# Lecture Notes: A Nanobody on a Helix of the Ribonuclease P Protein

The target is the ribonuclease P protein component from a Chitinophagales bacterium.

Target sequence: MLKTNNQMEASDLHRSTFSKAERLSSKKIIASLFEAGQSFLIAPLRVIHQRTVSNSTCPVQVAITVSKKKFPKAVDRNRIKRLIREAYRINKHELYKHLTGNNISIAVIIIYTSHSITTFNAMENKIKLVLMRLMQEYDVVA

The binder is a nanobody, numbered sequentially along the chain shown. Starting sequence: EVQLVESGGGLVQAGGSLRLSCVASGISVETSMIAWYRQPPGNERDWVATITRRHTNYADSVKGRFTVSRDNAKNTLYLQMNSLEPEDTATYYCWDVNRQIWGQGTLVTVSS

Folding the sequences together gives this model.
């Protein structure tokens, strides 16, 4: 059973994790995003997003894409994905609070559009902007 | 047309404070997503802070020292800069994130 009831869950709500529930893997939802999702550019990140049905334990499912044409080596693509995931993981909490407070769930694709690898600090600043833009896009009071 | 005009730059000693203004026309600062950027001499523009209708956020390098705010009646954004360091020397710009429109900038020089 549990080691002791629920004390882990309360303290873990504020951990900076990137769980399986946060990862967008549904082929159907990904296809819907590319067909009908809304997009914006905060270079080097293009973001496609869409509201989803509120039946997940997490308000956001996110996928990260890096062009094979721009980065033929898998090690470079995985490094870029790791930078984006880490920046997202440590900065996501205000977005989750905003969406949960408004009972909204979304699916997001983050596309890396640059030919060069950026530093973590530069990536983190761009991710902070992306997350604020998503909060504005899903602001219930216009 | 949308215009952003920065002002309030100048020379200040390390540890000092300065307040920058960004006067907007053609948009509402209340509902727009507007960012402050800075360009240190010979460097690229770096993000400083962003304000939306409901949220603010800051680059780690300025968090706790800088505060972004707005005056809706004057359609103006402010950047309050405290505990200034020589590394804060830059031309400061406001930027309408959605419309991708920049102001002309205001120079801040922090001397030690």
């Amino acid at each position: 059973m549990l080691k002791t009831n629920n004390q882990m869950e309360a303290s873990d709500l504020h951990r900076s994790t990137f769980s399986k529930a946060e990862r967008l893997s549904s082929k159907k939802i990904i296809a819907s995003l590319f067909e009908a999702g809304q997009s914006f550019l905060i270079a080097p990140l293009r973001v496609i997003h869409q509201r989803t049905v509120s039946n997940s334990t997490c308000p956001v499912q996110v996928a990260i894409t890096v062009s094979k044409k721009k980065f033929p080596k898998a090690v470079d693509r995985n490094r870029i994905k790791r930078l984006i995931r880490e920046a997202y993981r440590i900065n996501k909490h205000e977005l989750y609070k905003h969406l949960t407070g408004n009972n909204i769930s979304i699916a997001v694709i983050i596309i890396y559009t640059s030919h060069s690898i950026t530093t973590f600090n530069a990536m983190e600043n761009k991710i902070k902007l992306v997350l604020m833009r998503l909060m504005q896009e899903y602001d219930v009071v216009a | 047309e949308v215009q952003l005009v920065e002002s309030g730059g100048g020379l200040v000693q390390a540890g000092g404070s300065l307040r920058l203004s960004c006067v907007a026309s053609g948009i509402s600062v209340e509902t727009s997503m507007i960012a402050w950027y800075r360009q240190p001499p010979g460097n690229e523009r770096d993000w400083v802070a962003t304000i939306t209708r409901r949220h603010t956020n800051y680059a780690d390098s300025v968090k706790g020292r800088f505060t972004v705010s707005r005056d809706n009646a004057k359609n103006t954004l402010y950047l309050q800069m405290n505990s200034l360091e020589p590394e804060d020397t830059a031309t400061y710009y406001c930027w309408d994130v959605n419309r991708q429109i920049w102001g002309q900038g205001t120079l801040v020089t922090v001397s030690s």

Every structure and every effect on binding described here was computed; none was measured.

## CDR1 and CDR2 against the helix

The first design changed methionine 33 to phenylalanine, in the binder's CDR1. The substitution is predicted to destabilize the complex, so the starting sequence remained the running best. Met33 lay against the target's Met132 and Arg133. Phe33 kept both contacts and added the target's Leu129, so contact was not what it lacked. Perhaps a stiff, bulky ring settles less easily here than methionine's flexible chain.

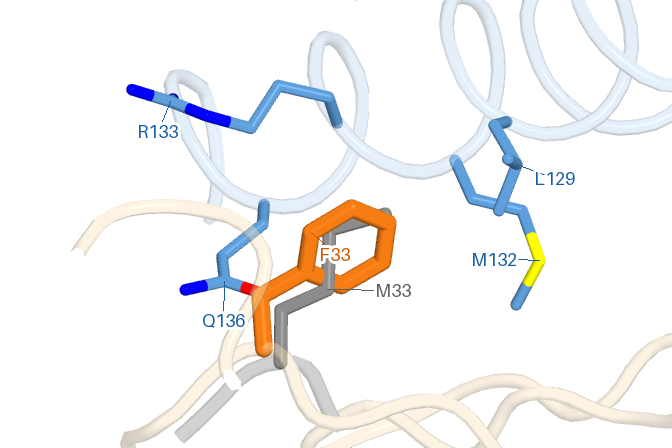
Methionine 33 to phenylalanine, with the old side chain in gray, the new one in orange and the target's Leu129, Met132, Arg133 and Gln136 in blue. Each close-up shows one of several predicted models, with close polar atoms joined by dashes; the text goes by what most predictions agree on, which may be fewer bonds.

The next design changed tyrosine 58 to phenylalanine, near the end of CDR2. This is predicted to be tolerated, with no real change in affinity, and the running best stood. The binder's residue 58 meets the target's Lys128 through a backbone hydrogen bond, which both versions make. The substitution removes only a side-chain hydroxyl, and that group had no recorded contact with the target, which probably explains the neutral result.

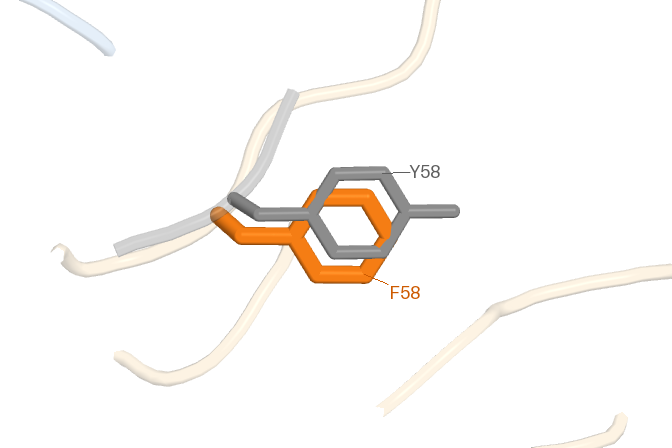
Tyrosine 58 to phenylalanine, with no target residue close enough to be drawn.

Threonine 52 to serine, in the middle of CDR2, came next. Predicted affinity is lower, and the running best was unchanged. Both side chains touched the target's Met132 and Gln136 only lightly. The substitution trims a single methyl group, and the contacts do not explain the loss.

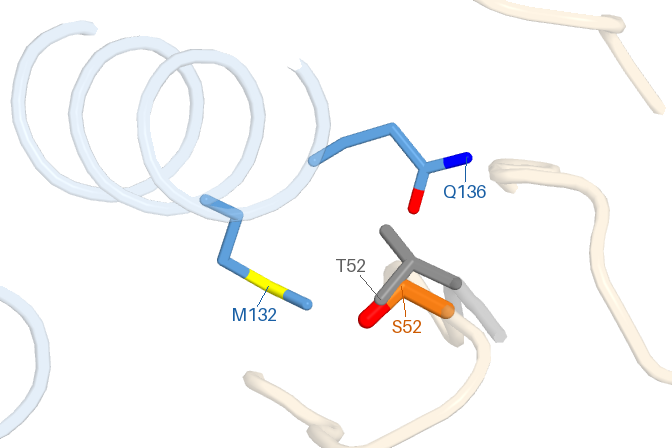
Threonine 52 to serine, near the target's Met132 and Gln136.

The following design changed arginine 53 to phenylalanine, also in CDR2. It is predicted to be damaging, and the running best was kept. Arg53 had made slight contact with the target's Asp139, Val141 and Ala142, whereas Phe53 rested on Val141 alone. Elsewhere, the binder's Val97 gained contact with the target's Ile42, while the backbone hydrogen bond from the binder's Tyr58 to the target's Lys128 disappeared. A likely reason is the loss of a positive charge close to the acidic Asp139.

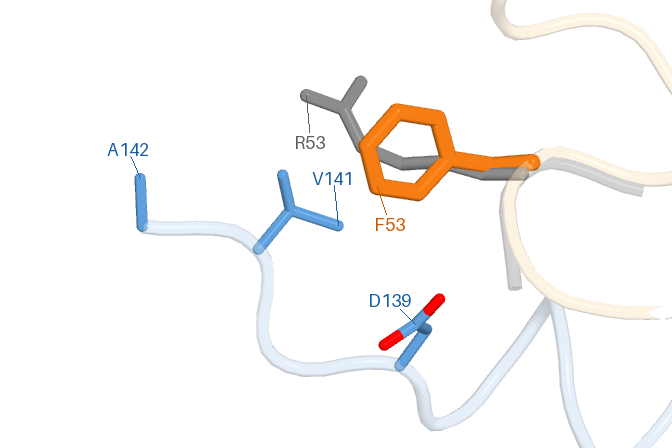
Arginine 53 to phenylalanine, near the target's Asp139, Val141 and Ala142.

Attention then returned to CDR1, with methionine 33 to isoleucine. The substitution is predicted to destabilize the complex severely, and the running best did not move. The model gave no reliable placement for this variant, so its contacts cannot be compared with those Met33 made to the target's Met132 and Arg133. Isoleucine is oily too, but shorter and branched, which may suit the site less well than methionine's long, supple chain.

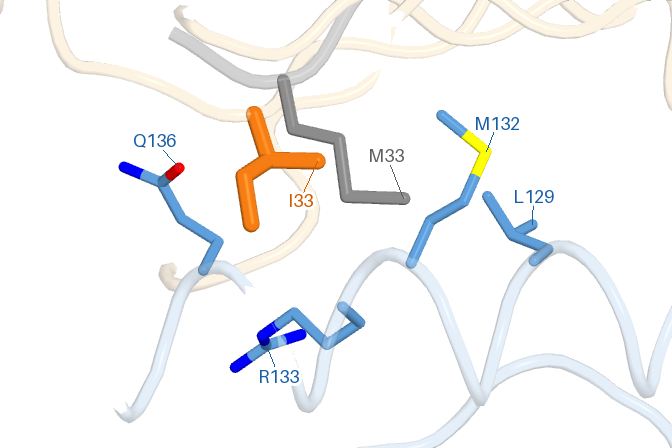
Methionine 33 to isoleucine, near the target's Leu129, Met132, Arg133 and Gln136.

## CDR3 and its CDR2 neighbor

Asparagine 98 to phenylalanine was a substitution in CDR3. It is predicted to stabilize the complex, and it became the new running best. Asn98 had hydrogen-bonded to the target's Arg133 and lain against it. Phe98 gave up that hydrogen bond but spread its contact over the target's Arg133, Gln136 and Glu137. The broad aromatic surface seems to be worth more here than one polar contact.

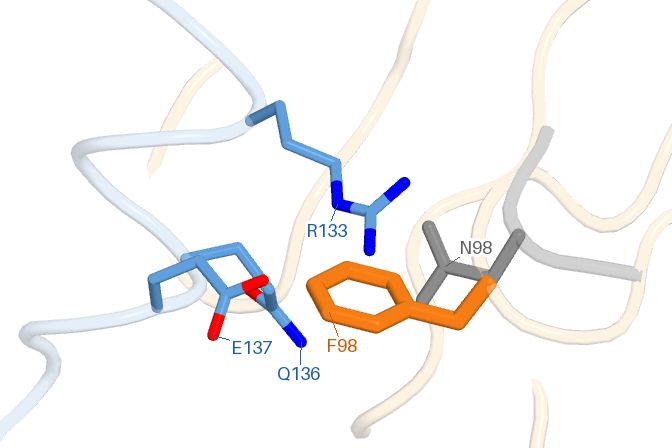
Asparagine 98 to phenylalanine, near the target's Arg133, Gln136 and Glu137.

The next design paired two substitutions: arginine 53 to threonine in CDR2 and phenylalanine 98 to methionine in CDR3. Together they are predicted to be highly damaging, and the running best stayed in place. In that running best, Arg53 formed a salt bridge with the target's Asp139 and touched Val141. Thr53 lost both contacts, though it kept a backbone hydrogen bond to the target's Gln136 and added one from its side chain. Met98 still met the target's Arg133 and Gln136 but no longer reached Glu137. Losing the salt bridge and the aromatic ring may both matter, but the pair cannot be separated.

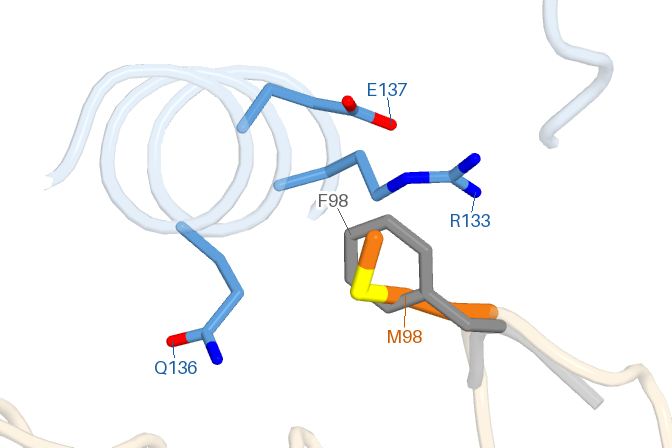
Phenylalanine 98 to methionine, near the target's Arg133, Gln136 and Glu137.

## The center of CDR2

Threonine 50 to valine was tried at the start of CDR2. Predicted affinity is higher, and the design became the running best. Both side chains sat against the target's Leu129 and Met132, so the list of contacts did not change. Valine is close to threonine in size but has a methyl group in place of the hydroxyl, and an oily side chain probably suits these two oily neighbors better.

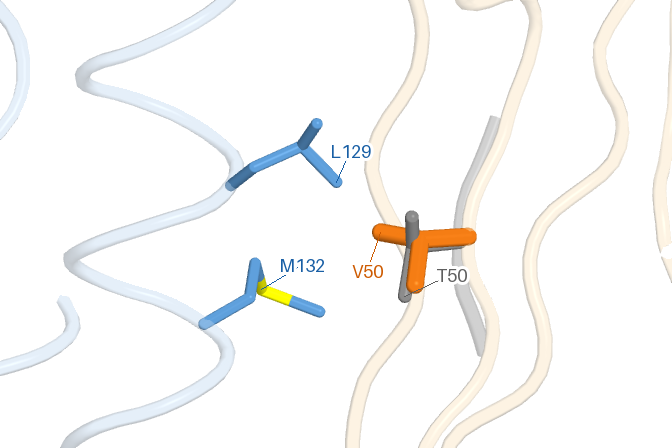
Threonine 50 to valine, near the target's Leu129 and Met132.

Another paired design followed: valine 50 to leucine and alanine 59 to methionine, both in CDR2. The combination is predicted to destabilize the complex severely, leaving the running best as it was. Val50 had rested on the target's Leu129 and Met132, and Ala59 had lightly touched Asn125 and Lys128. No trustworthy arrangement was predicted for the new side chains. Both are larger than the ones they replaced, so crowding is plausible, but the design does not show which one did the harm.

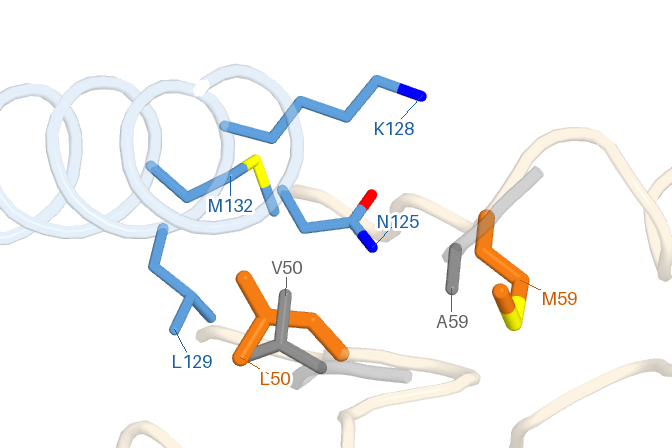
Valine 50 to leucine and alanine 59 to methionine, near the target's Asn125, Lys128, Leu129 and Met132.

Asparagine 57 to tyrosine, later in the same loop, was the next substitution. It is predicted to be severely damaging, and the running best held. Asn57 had sat against the target's Met132, while the tyrosine variant could not be placed with confidence. Tyrosine is much larger than asparagine, and there may be no room for it.

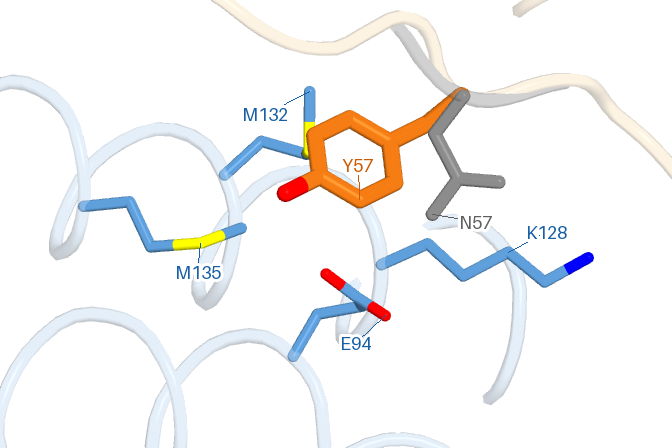
Asparagine 57 to tyrosine, with the variant laid onto the earlier design's pose near the target's Glu94, Lys128, Met132 and Met135.

Position 52 came up again, this time as threonine 52 to alanine. The substitution is predicted to be tolerated, with affinity about level, so the running best was retained. Thr52 had rested on the target's Met132; Ala52 made only faint contact with Met132 and Gln136. The binder's His55 gained a hydrogen bond to the target's His98, which may have offset the loss.

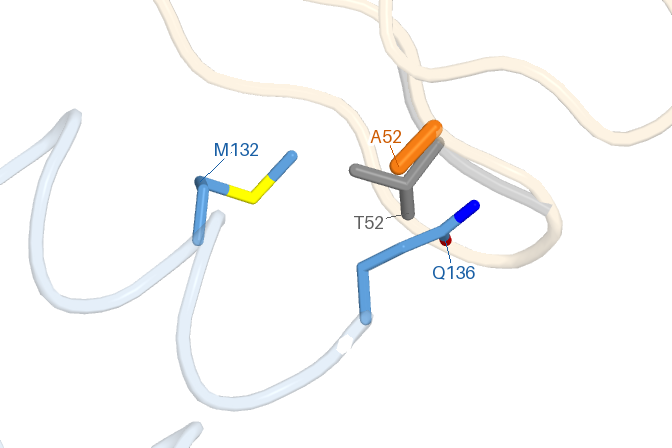
Threonine 52 to alanine, near the target's Met132 and Gln136.

## CDR3 and CDR2 revisited

In CDR3, phenylalanine 98 was changed to tyrosine. Predicted affinity is essentially unchanged, and the running best was kept. Tyr98 still lay against the target's Arg133 and swapped its packing against Gln136 for a hydrogen bond, while contact with Glu137 was lost. The binder's His55 also gained contact with the target's His98. Keeping the aromatic ring probably preserved most of what Phe98 offered.

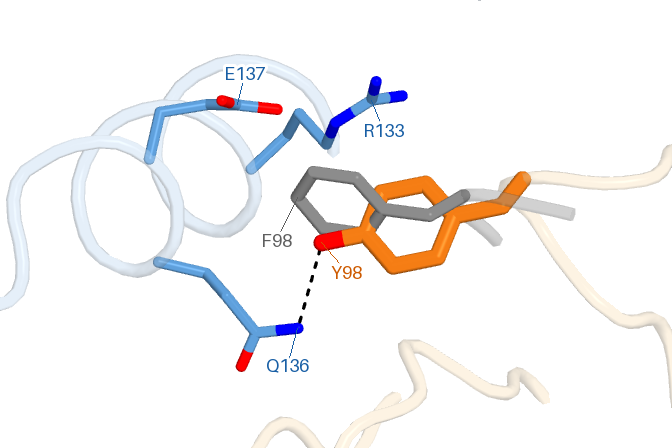
Phenylalanine 98 to tyrosine, near the target's Arg133, Gln136 and Glu137.

The next design joined threonine 52 to asparagine with alanine 59 to glutamate, both in CDR2. The pair is predicted to be advantageous, and it became the running best. Thr52 had touched only the target's Met132. Asn52 kept that contact, added Gln136, and formed a side-chain hydrogen bond to the backbone of Met132. Glu59 made only faint contact with the target's Asn125, but the binder's Trp47 gained a side-chain hydrogen bond to that residue's backbone. The new polar contact of Asn52 is a reasonable explanation, though neither substitution was tested alone.

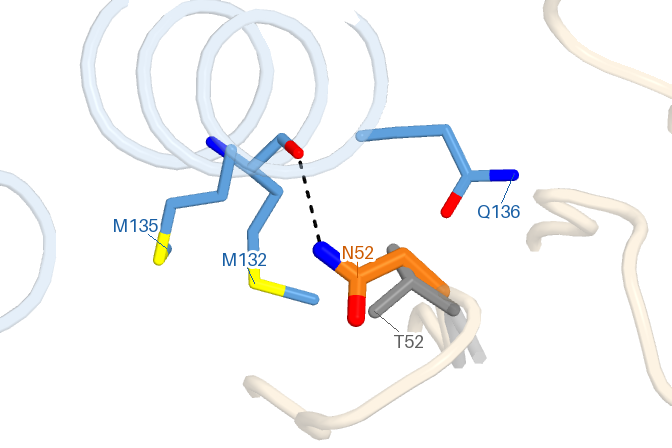
Threonine 52 to asparagine, near the target's Met132, Met135 and Gln136.

Histidine 55 to tyrosine and asparagine 57 to aspartate were then combined, again in CDR2. Together they are predicted to be neutral, and the running best was not replaced. Tyr55 kept His55's contacts with the target's Met132 and Met135, and added packing and a hydrogen bond to His98. Asp57 kept Met132 and gained contact with Lys128. Against these gains, the binder's Trp47 lost its hydrogen bond to the backbone of the target's Asn125, so gains and losses may have canceled.

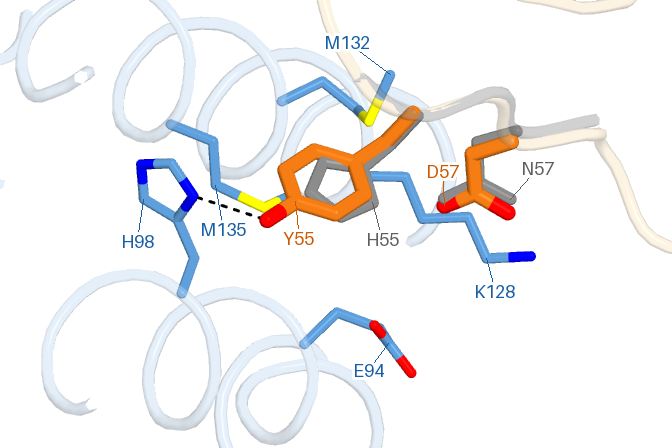
Histidine 55 to tyrosine and asparagine 57 to aspartate, near the target's Glu94, His98, Lys128, Met132 and Met135.

## The oily core and its edges

Valine 50 to isoleucine adds one carbon to a CDR2 side chain. It is predicted to be severely damaging, and the running best stood. Both residues met the target's Leu129 and Met132, so the listed contacts do not show what went wrong. A tight fit with no room for extra bulk is one possibility.

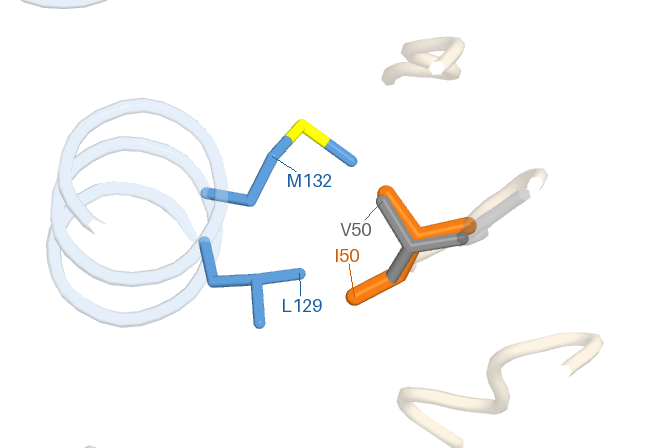
Valine 50 to isoleucine, near the target's Leu129 and Met132.

In CDR3, phenylalanine 98 to asparagine restored the starting residue within the improved background. Predicted affinity is lower, and the running best remained. Asn98 recovered a hydrogen bond to the target's Arg133 but lost the packing against Arg133, Gln136 and Glu137. Again, the aromatic surface appears to count for more than the polar contact.

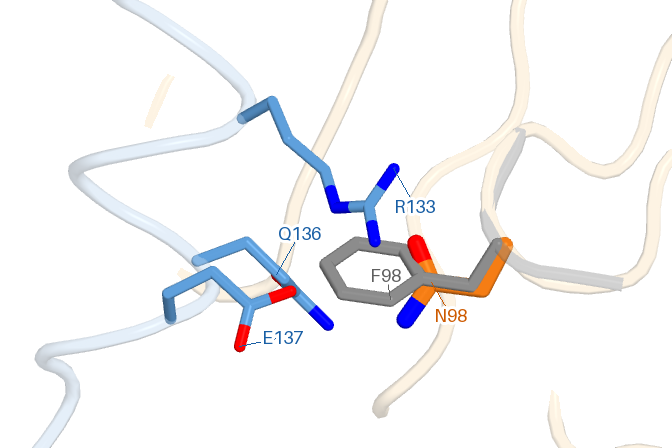
Phenylalanine 98 to asparagine, near the target's Arg133, Gln136 and Glu137.

Methionine 33 to valine took the work back to CDR1. The substitution is predicted to destabilize the complex, and the running best was unchanged. Met33 had touched the target's Met132, Arg133 and Gln136; Val33 kept only Gln136. The binder's Val97 and Gln100 gained contacts with the target's Arg133 and the backbone of Leu41, while Trp47 lost its hydrogen bond to the backbone of Asn125. Valine is probably too short to replace methionine's reach.

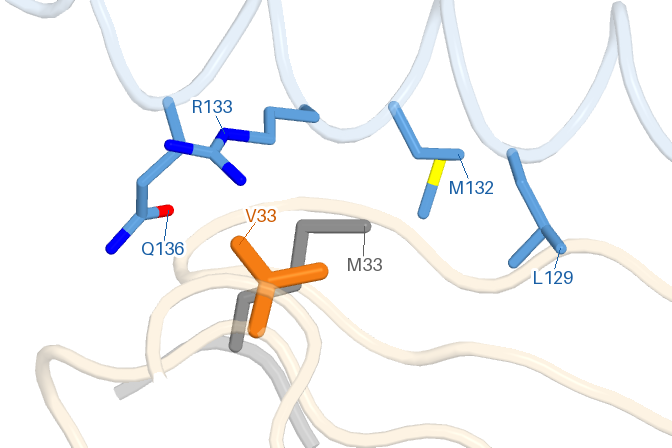
Methionine 33 to valine, near the target's Leu129, Met132, Arg133 and Gln136.

The best design overall is therefore the one that introduced Asn52 and Glu59, on top of Phe98 and Val50. Its predicted affinity is far higher than that of the starting nanobody. Final sequence: EVQLVESGGGLVQAGGSLRLSCVASGISVETSMIAWYRQPPGNERDWVAVINRRHTNYEDSVKGRFTVSRDNAKNTLYLQMNSLEPEDTATYYCWDVFRQIWGQGTLVTVSS

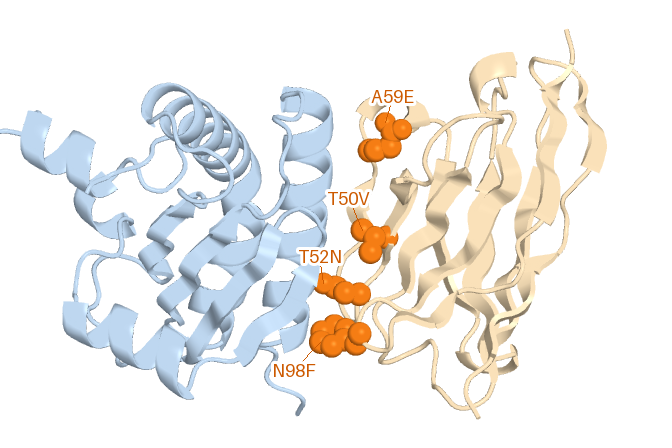
The whole final complex, with the target in pale blue, the binder in pale orange and the side chains that differ from the start as orange spheres.

## What this target wants from a binder

The predictions favor a binder that covers the oily face of the target's helix around Leu129 and Met132, and uses polar and charged contacts at its edges.

At position 33, they favor methionine: phenylalanine, isoleucine and valine all did worse. At position 50, they favor a small, oily side chain. Valine improved on threonine, isoleucine was much worse, and leucine failed in a pair.

Position 98 calls for an aromatic residue beside the target's Arg133 and Gln136. Phenylalanine and tyrosine were about equal, while asparagine was worse. Methionine also fared badly, but only alongside a change at position 53.

Position 53 seems to want arginine's positive charge near the target's Asp139; phenylalanine was worse there, and threonine failed in a pair. Position 52 is harder to read. Asparagine looks promising for its hydrogen bond to the helix backbone, but it arrived together with Glu59.

Bulk is best avoided at position 57, where tyrosine was predicted to be severely damaging, while aspartate was tolerated alongside Tyr55. In the final model, Asp46, Arg54 and Asp60 of the binder also form salt bridges with the target's Lys126, Asp139 and Lys128. Those three were never varied, so their importance remains untested even in computation.